# Shaping a nanobody against an Aureispira DUF7793 protein

The target is a DUF7793 domain-containing protein from Aureispira: MEYSTRSLKIIVRPDNIVEVSTRKDWDQPDTLETAKENAEAMQKIIRGKRMAVLSYVPDQYISKDVMAYYDSIESDEVANALIANSFGAKLIVNAFLRLTGRSLGSTEKGKGPMKVFSKKEEAVRWLLEILAETK

The starting nanobody, numbered sequentially along its chain, is: QVQLQESGGGLVQAGGSLRLSCAASGRTSDIFVFGWFRQAPGKEREFVAAIDWDSGDTNYADSVKGRFTISRDNAKNTVYLQMNSLKPEDTAVYYCAAGLIAVKEEQYEYWGQGTQVTVSS

Backbone model:
């Protein structure tokens, strides 16, 4: 099942992984407005379901305000795997961690664990392990 | 409120080496990335190399990959560009730049005044 926002392509997989990437026809940084639209779409897809998220980190500028917004919202996913392969994507992940104080692999503020991967296969394996856990 | 000062430019023969330095001062705690850019006469400024200040991860333009090395000294708030196997095409003014979250040239907030590198045949 495929969904879209102005900036995102969202694919809901049969194994309950939600894949999120920037749309190919979107070349602007997200604003608070588009970030809220993205968050609402994700919440609508995930609410009341046991799902994990696989996010492809964009090689695109993200403001401190947008990062803080994403960190401030509640989310229902059981885990987040971040794919960061480019210099820019890795820079964004590192900036997010420094600015928010969040630690990888921990369940801070009621959020599921977050982990960074270079390869999709490793990320998917980890997410499926989490999804297979009881409760 | 960050100031960047480049040094180490000069004249060198083709095949030679130079090491550029970029010292950062002021409010540097918000700097996440340092980059080197260069501008040859009559050309647009182009990316050379960047380093993630925290992780040490690097990125290079294809034209300098294997010849140039960017590095950092966190204690001195200084970034270096080691330039080996220099070619006449490397002749340019080299600029140090720094930013919070800078993926593209226009997102770098702070710039040095530049240092001239001239590579003779």
């Amino acid at each position: 099942m495929e969904y879209s926002t102005r900036s995102l392509k969202i694919i809901v997989r049969p194994d309950n992984i939600v894949e999120v990437s920037t749309r190919k026809d979107w070349d602007q940084p997200d604003t608070l407005e588009t970030a809220k639209e993205n968050a609402e779409a994700m919440q609508k897809i995930i609410r009341g379901k046991r799902m994990a998220v696989l996010s492809y980190v964009p090689d695109q500028y993200i403001s401190k305000d947008v990062m803080a917004y994403y960190d401030s919202i509640e989310s229902d996913e059981v885990a987040n795997a971040l794919i960061a392969n480019s210099f820019g994507a890795k820079l964004i992940v590192n900036a997010f961690l420094r600015l928010t104080g969040r630690s990888l692999g921990s369940t801070e503020k009621g959020k599921g664990p977050m982990k960074v991967f270079s390869k999709k296969e490793e990320a998917v394996r980890w997410l499926l392990e989490i999804l297979a856990e009881t409760k | 409120q960050v100031q960047l000062q480049e040094s180490g430019g000069g004249l060198v023969q083709a095949g030679g080496s130079l090491r550029l330095s970029c010292a950062a001062s002021g409010r540097t705690s918000d700097i996440f990335v340092f980059g080197w850019f260069r501008q040859a006469p009559g050309k647009e400024r182009e990316f050379v190399a960047a380093i993630d200040w925290d992780s040490g991860d690097t990125n290079y333009a294809d034209s300098v990959k294997g010849r140039f090395t960017i590095s950092r000294d966190n204690a001195k708030n200084t970034v270096y560009l080691q330039m080996n196997s220099l070619k006449p095409e490397d002749t340019a003014v080299y600029y140090c730049a720094a930013g919070l979250i800078a993926v593209k040239e226009e997102q770098y907030e702070y710039w040095g005044q530049g240092t001239q590198v001239t590579v003779s045949s």

All structures and binding effects here are model predictions, and experiments might show something different.

## CDR1 and CDR3 against the target's helices

The first mutant has three replacements: F to L at position 32, D to G at position 57 and A to L at position 102. It is predicted to bind far worse than the starting design, which remains the reference, meaning the best design so far.

In the reference, binder F32 in CDR1 rests on target A95, R98 and L99, binder D57 in CDR2 lies against target F87, and binder A102 in CDR3 grazes target L91. The mutant cannot be placed reliably on the target, so there are no new contacts to compare, and no single replacement can be blamed.

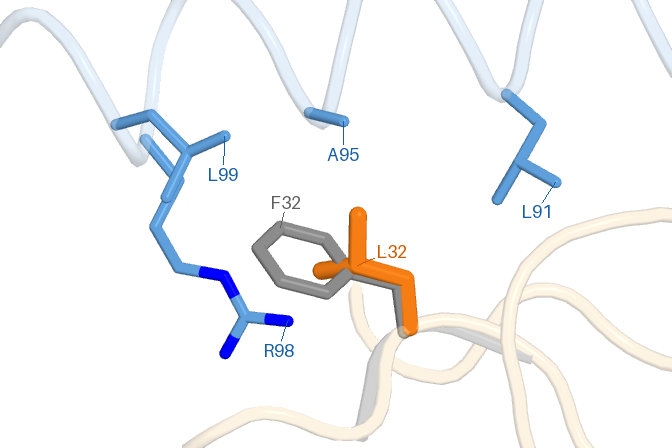
F to L at position 32, overlaid on the starting pose, with the old side chain gray, the new one orange and target L91, A95, R98 and L99 blue. The close-ups each come from a single predicted structure, whose polar contacts are dashed; the discussion ignores those that don't recur across predictions.

Combining F to W at position 32 with V to I at position 103 is expected to improve binding. This mutant becomes the reference.

The tryptophan covers the same target residues as the phenylalanine did. Binder I103, one carbon larger than valine, keeps target G88, trades D59 for Q60 and reaches the hydrophobic I92. Meanwhile, binder I31 loses its backbone hydrogen bond to target R98, and binder D52 and L100 leave target L91 and K64, respectively. Extra nonpolar burial may outweigh these losses, though the two replacements cannot be judged separately.

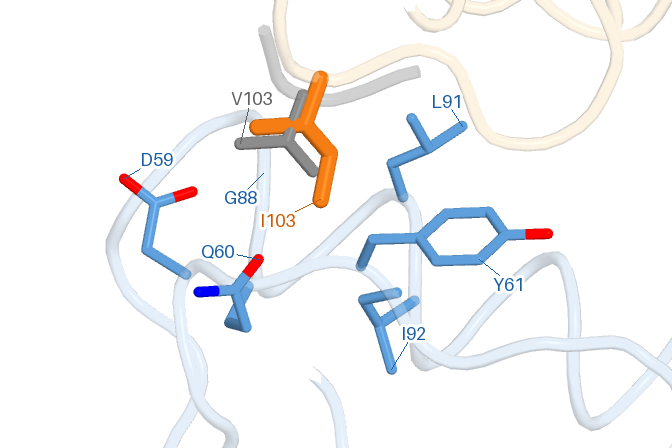
V to I at position 103, with target D59, Q60, Y61, G88, L91 and I92.

Now compare W to L at position 32 with the reference: the mutant is predicted to bind tighter, and the leucine is carried forward.

Binder L32 keeps target A95 and R98, gives up L99 and gains L91 and N94, further back along the same helix. Binder S29 and I31 gain backbone hydrogen bonds to target R98, and binder L100 returns to target K64, although binder I103 leaves target Q60. Here the credit belongs to one replacement. The compact, branched leucine probably fits against the helix in a way that a broad ring cannot, letting CDR1 settle around the target's arginine.

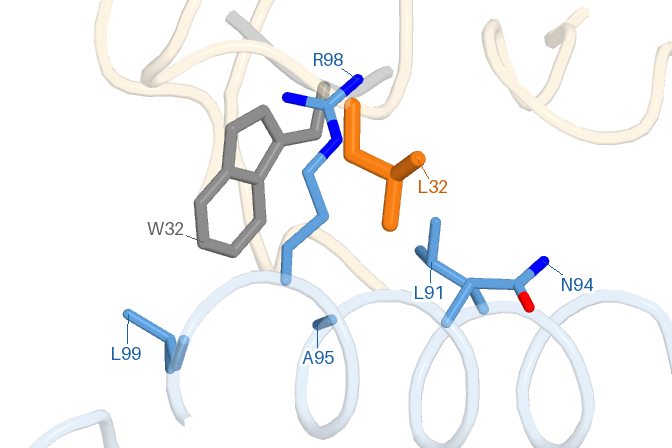
W to L at position 32, with target L91, N94, A95, R98 and L99.

Next come L to F at position 100, I to L at position 101 and Q to E at position 107, all in CDR3. The predicted effect is an improvement, and all three enter the reference.

Binder F100 keeps target K64 and exchanges L99 for A95 and R98. Binder L101 keeps target Y61 but moves from K64 and M67 to I62, L91, I92 and A95, a nonpolar patch well suited to leucine. Binder E107 touches target Y61, as the glutamine did. Binder D52 also regains target L91, and binder I103 adds target D59 and Q60. CDR3 appears to fill the space between the target's loop and helix more fully, but the gain belongs to the replacements as a set.

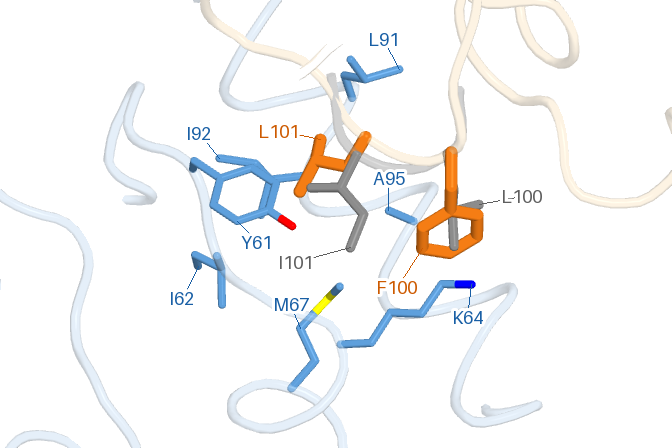
I to L at position 101 and L to F at position 100, with target Y61, I62, K64, M67, L91, I92 and A95.

## The edges and center of the contact surface

T to I at position 28, when placed in the reference, leaves predicted binding about where it was, and is not kept. Neither side chain makes a lasting contact with the target, so the added hydrophobic surface presumably has nothing to bury itself against.

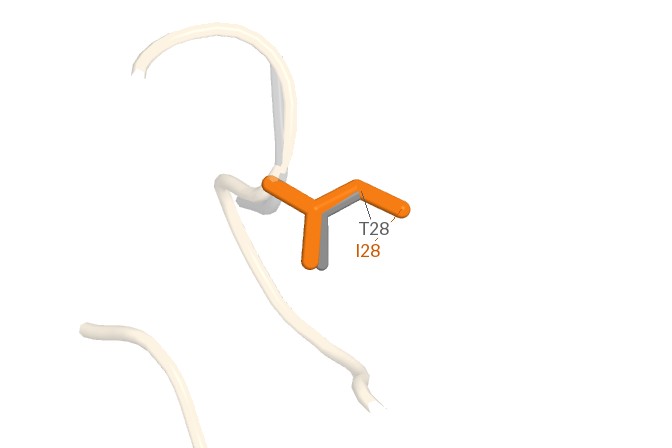
T to I at position 28, with no target residue near enough to draw.

Swap in L to Y at position 32 and N to M at position 59, and the nanobody ends up a much weaker binder in the model. The reference stands.

Binder M59 lies against target F87, as the asparagine did. Binder Y32 holds target A95 and R98 but loses L91 and N94, and the backbone hydrogen bonds from binder S29 and I31 to target R98 disappear. Binder F100 shifts from target A95 toward S63. The resemblance to the tryptophan design suggests that a bulky ring displaces CDR1, though the methionine may contribute to the loss.

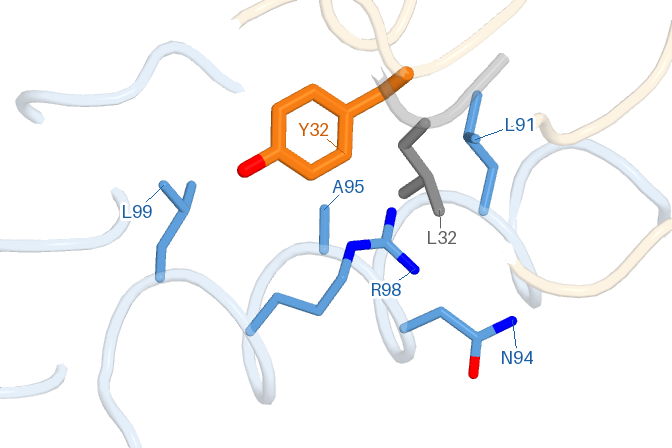
L to Y at position 32, with target L91, N94, A95, R98 and L99.

The mutant with D to E at position 30, L to V at position 32 and L to F at position 101 is computed to bind far worse, and is set aside.

Binder D30 forms a salt bridge with target K64 in the reference, whereas E30, despite the same charge, only brushes target R98. The shorter binder V32 misses target L91 and N94. Binder F101 trades target I62 for Q60, and nearby binder I103 loses target Y61 and I92, perhaps crowded by the ring, while binder F100 gains target L99. Replacements that preserve charge or hydrophobicity can still change reach and shape.

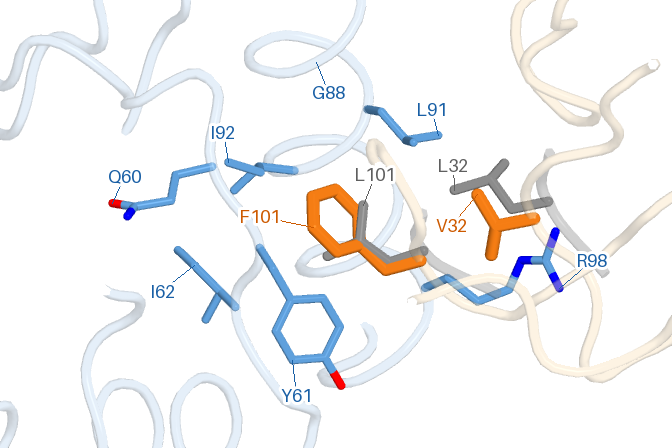
L to F at position 101 and L to V at position 32, with target Q60, Y61, I62, G88, L91, I92 and R98.

Pairing T to I at position 28 with E to K at position 109 is expected to leave binding about as it is. Neither is adopted. Neither position engages the target steadily before or after, which is consistent with the lack of change.

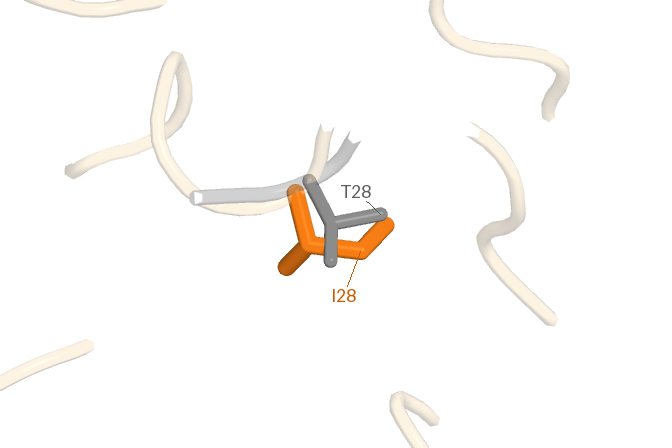
T to I at position 28, with no target residue within drawing range.

Set I to L at position 31, L to D at position 101 and I to P at position 103 against the reference: this mutant is predicted to bind far more weakly, and is dropped.

It has no dependable bound structure, so we can reason only from what is replaced. Binder I31 bonds to target R98 through the backbone, which leucine could also do. Binder L101 sits among nonpolar target side chains, where burying an aspartate should be costly. Binder I103 spans target D59, Q60, Y61, G88 and I92, and proline would both shorten that reach and constrain the loop.

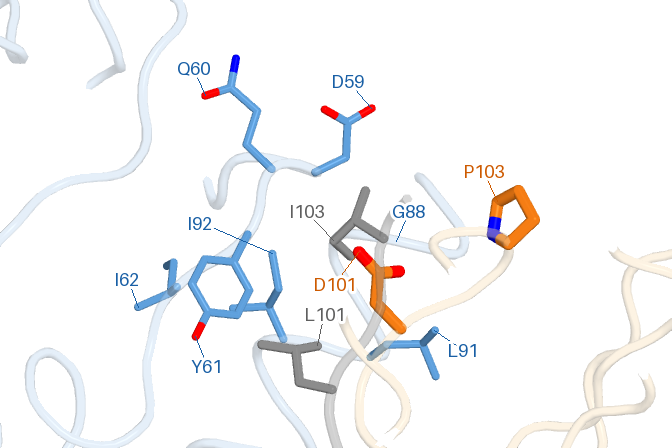
L to D at position 101 and I to P at position 103, with target D59, Q60, Y61, I62, G88, L91 and I92.

For D to W at position 30 together with F to W at position 100, the prediction is a large impairment. The reference is unchanged.

Binder W30 leans on target K64 and L99 but cannot form the aspartate's salt bridge. Binder W100 retains target K64 and A95 and loses R98. Elsewhere, binder L32, L101 and I103 let go of target N94, A95 and Y61, respectively. The large rings may prop the interface open, in addition to removing a charge pair.

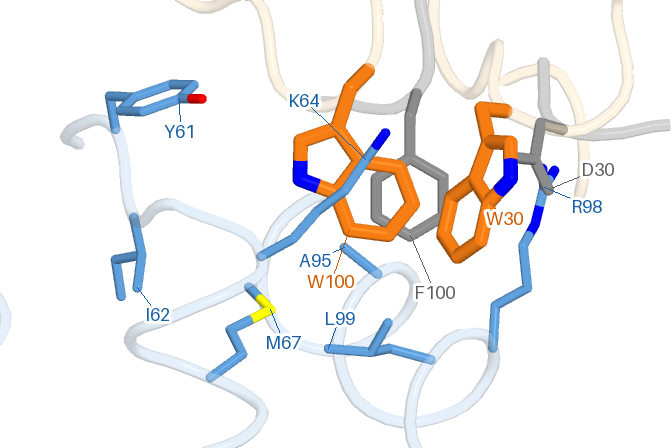
F to W at position 100 and D to W at position 30, with target Y61, I62, K64, M67, A95, R98 and L99.

E to K at position 109, when placed alone in the reference, shifts predicted binding unfavorably, and is not kept. Neither residue has a stable contact with the target, and the only contact lost is between binder I103 and target Y61. The contacts do not explain why this charge reversal costs something here yet makes little difference alongside the replacement at position 28.

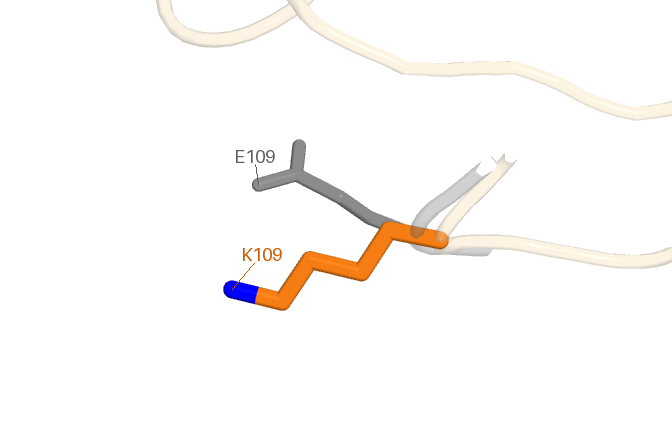
E to K at position 109, with no target residue close enough to show.

## CDR2 and CDR1 along the helix from target F87 to R98

Introduce L to F at position 32 and N to D at position 59, and the result is a weaker predicted binder. The reference stays.

Like the other rings modelled at this position, binder F32 misses target L91 and N94, lying instead on A95, R98 and L99. The binder's new D59 still touches target F87. Binder F100 moves from target A95 to S63, and binder I103 loses target Y61 and I92. Added packing of binder D30 against target K64 and binder D54 against target R98 apparently does not compensate, though either replacement could be responsible.

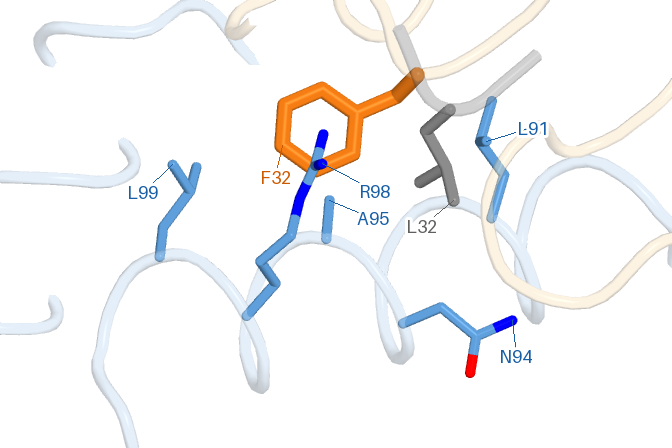
L to F at position 32, with target L91, N94, A95, R98 and L99.

The mutant carrying S to D at position 29, D to Q at position 52 and F to N at position 100 binds far worse in the model, and is discarded.

Binder D29 preserves the backbone hydrogen bond to target R98. Binder Q52 stays against target F87 and L91, but its hydrogen bond moves from target N94 to the backbone of F87, while binder D54 takes up N94. The small, polar binder N100 only skims target K64, L91 and A95, probably forfeiting the burial that phenylalanine provides. Binder I31, L32 and D57 also lose their respective links to target R98, N94 and F87. New hydrogen bonds need not make a better interface.

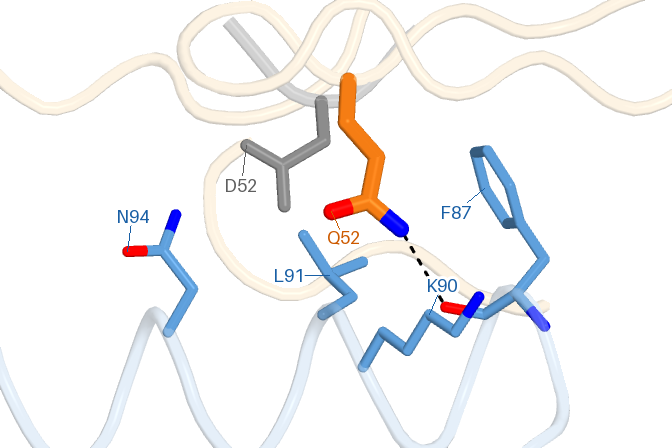
D to Q at position 52, with target F87, K90, L91 and N94.

D to S at position 52 with I to G at position 103 is expected to weaken binding greatly, and neither is retained.

Binder S52 still touches target F87 but loses L91 and the hydrogen bond to N94. Binder G103, having no side chain, keeps none of the isoleucine's contacts. Binder L32 also comes away from target L91 and N94, which suggests that its fit depends on support from other interface residues.

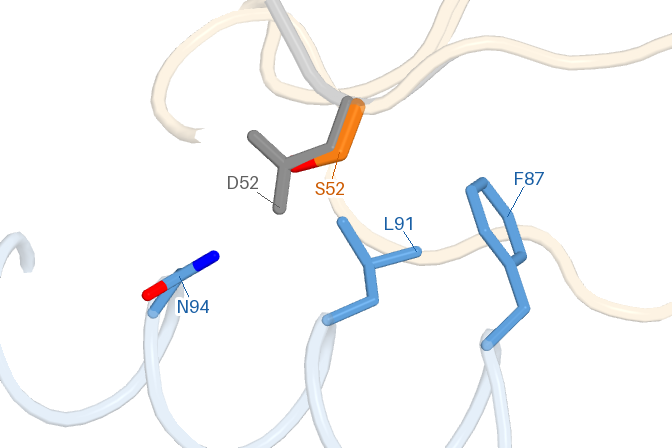
D to S at position 52, with target F87, L91 and N94.

Take F to Y at position 34 versus the reference: the two are predicted to bind about equally, so phenylalanine stays. Although this position belongs to CDR1, neither ring is in sustained contact with the target, and the added hydroxyl finds no partner there.

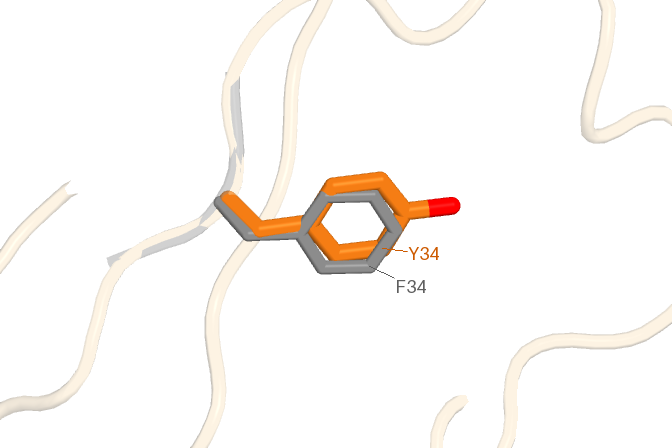
F to Y at position 34, with no target residue near enough to appear.

With L to H at position 32, V to G at position 33 and A to Y at position 50, the computed effect is a severe impairment. The reference holds.

The model finds no trustworthy placement for this mutant. In the reference, binder L32 and V33 share target L91, and binder V33 and A50 share target F87. Histidine adds polarity, glycine removes a nonpolar side chain, and tyrosine needs far more room than alanine. Any of these could disrupt the patch.

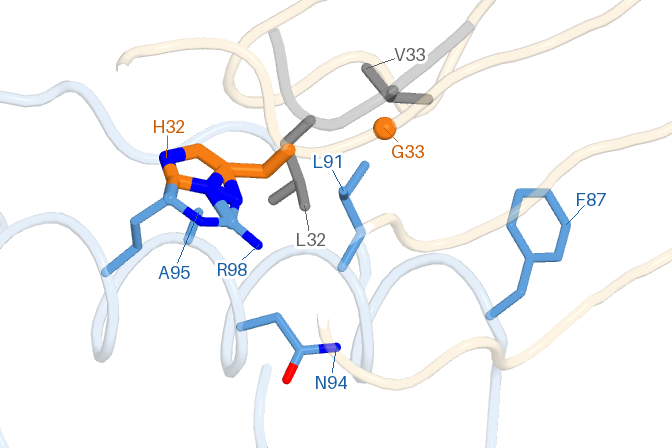
L to H at position 32 and V to G at position 33, with target F87, L91, N94, A95 and R98.

S to I at position 29 and L to F at position 32, when placed in the reference, shift predicted binding sharply for the worse, and are not kept.

Again the bound arrangement is too uncertain to read. Phenylalanine may give up the leucine's hold on target L91 and N94, as it does earlier, and isoleucine may disturb the backbone that binder S29 presents to target R98. Their effects cannot be separated.

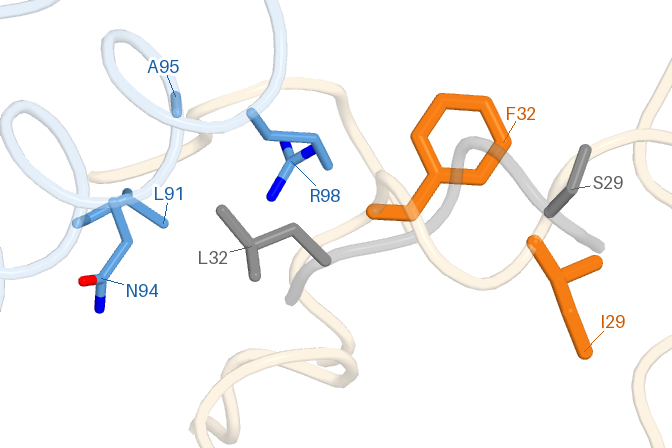
L to F at position 32 and S to I at position 29, with target L91, N94, A95 and R98.

## The interface as a whole

The best design overall is the fourth mutant: QVQLQESGGGLVQAGGSLRLSCAASGRTSDILVFGWFRQAPGKEREFVAAIDWDSGDTNYADSVKGRFTISRDNAKNTVYLQMNSLKPEDTAVYYCAAGFLAIKEEEYEYWGQGTQVTVSS

It carries F to L at position 32, L to F at position 100, I to L at position 101, V to I at position 103 and Q to E at position 107. It is predicted to bind far better than the starting design, and its interface is modelled with confidence.

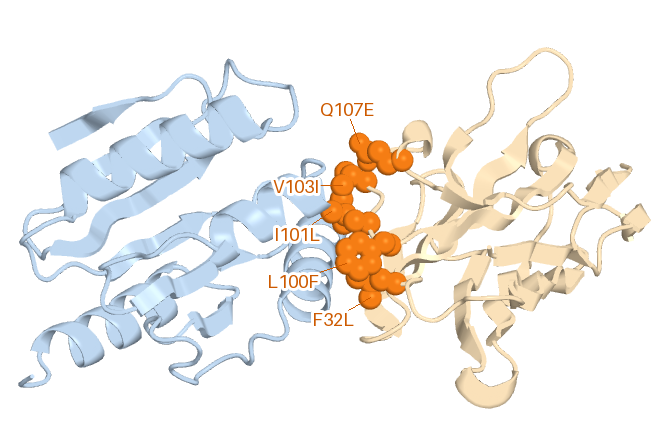
The final complex, with the target pale blue, the binder pale orange and the side chains that differ from the start as orange spheres.

The predictions favor closely fitted hydrophobic side chains along the target helix from F87 to R98 and the neighboring loop from D59 to I62. The clearest case is leucine at binder position 32, which reaches target L91 and N94 where valine, phenylalanine, tyrosine and tryptophan do not. In CDR3 they favor phenylalanine at 100, leucine at 101 and isoleucine at 103, although that evidence comes from combined replacements. Binder V33 and A50 supply small nonpolar surfaces against target F87.

Around this core, the favored design keeps binder D30 and D54 paired with target K64 and R98, binder D52 hydrogen-bonded to target N94, and the CDR1 backbone at 29 and 31 bonded to target R98. The predictions argue against bulky rings at binder position 32, and against combinations that put polar residues at 100 or 101, tryptophans at 30 and 100, or glycine or proline at 103. The replacements tried outside the contact surface, at binder positions 28, 34 and 109, offer no predicted gain.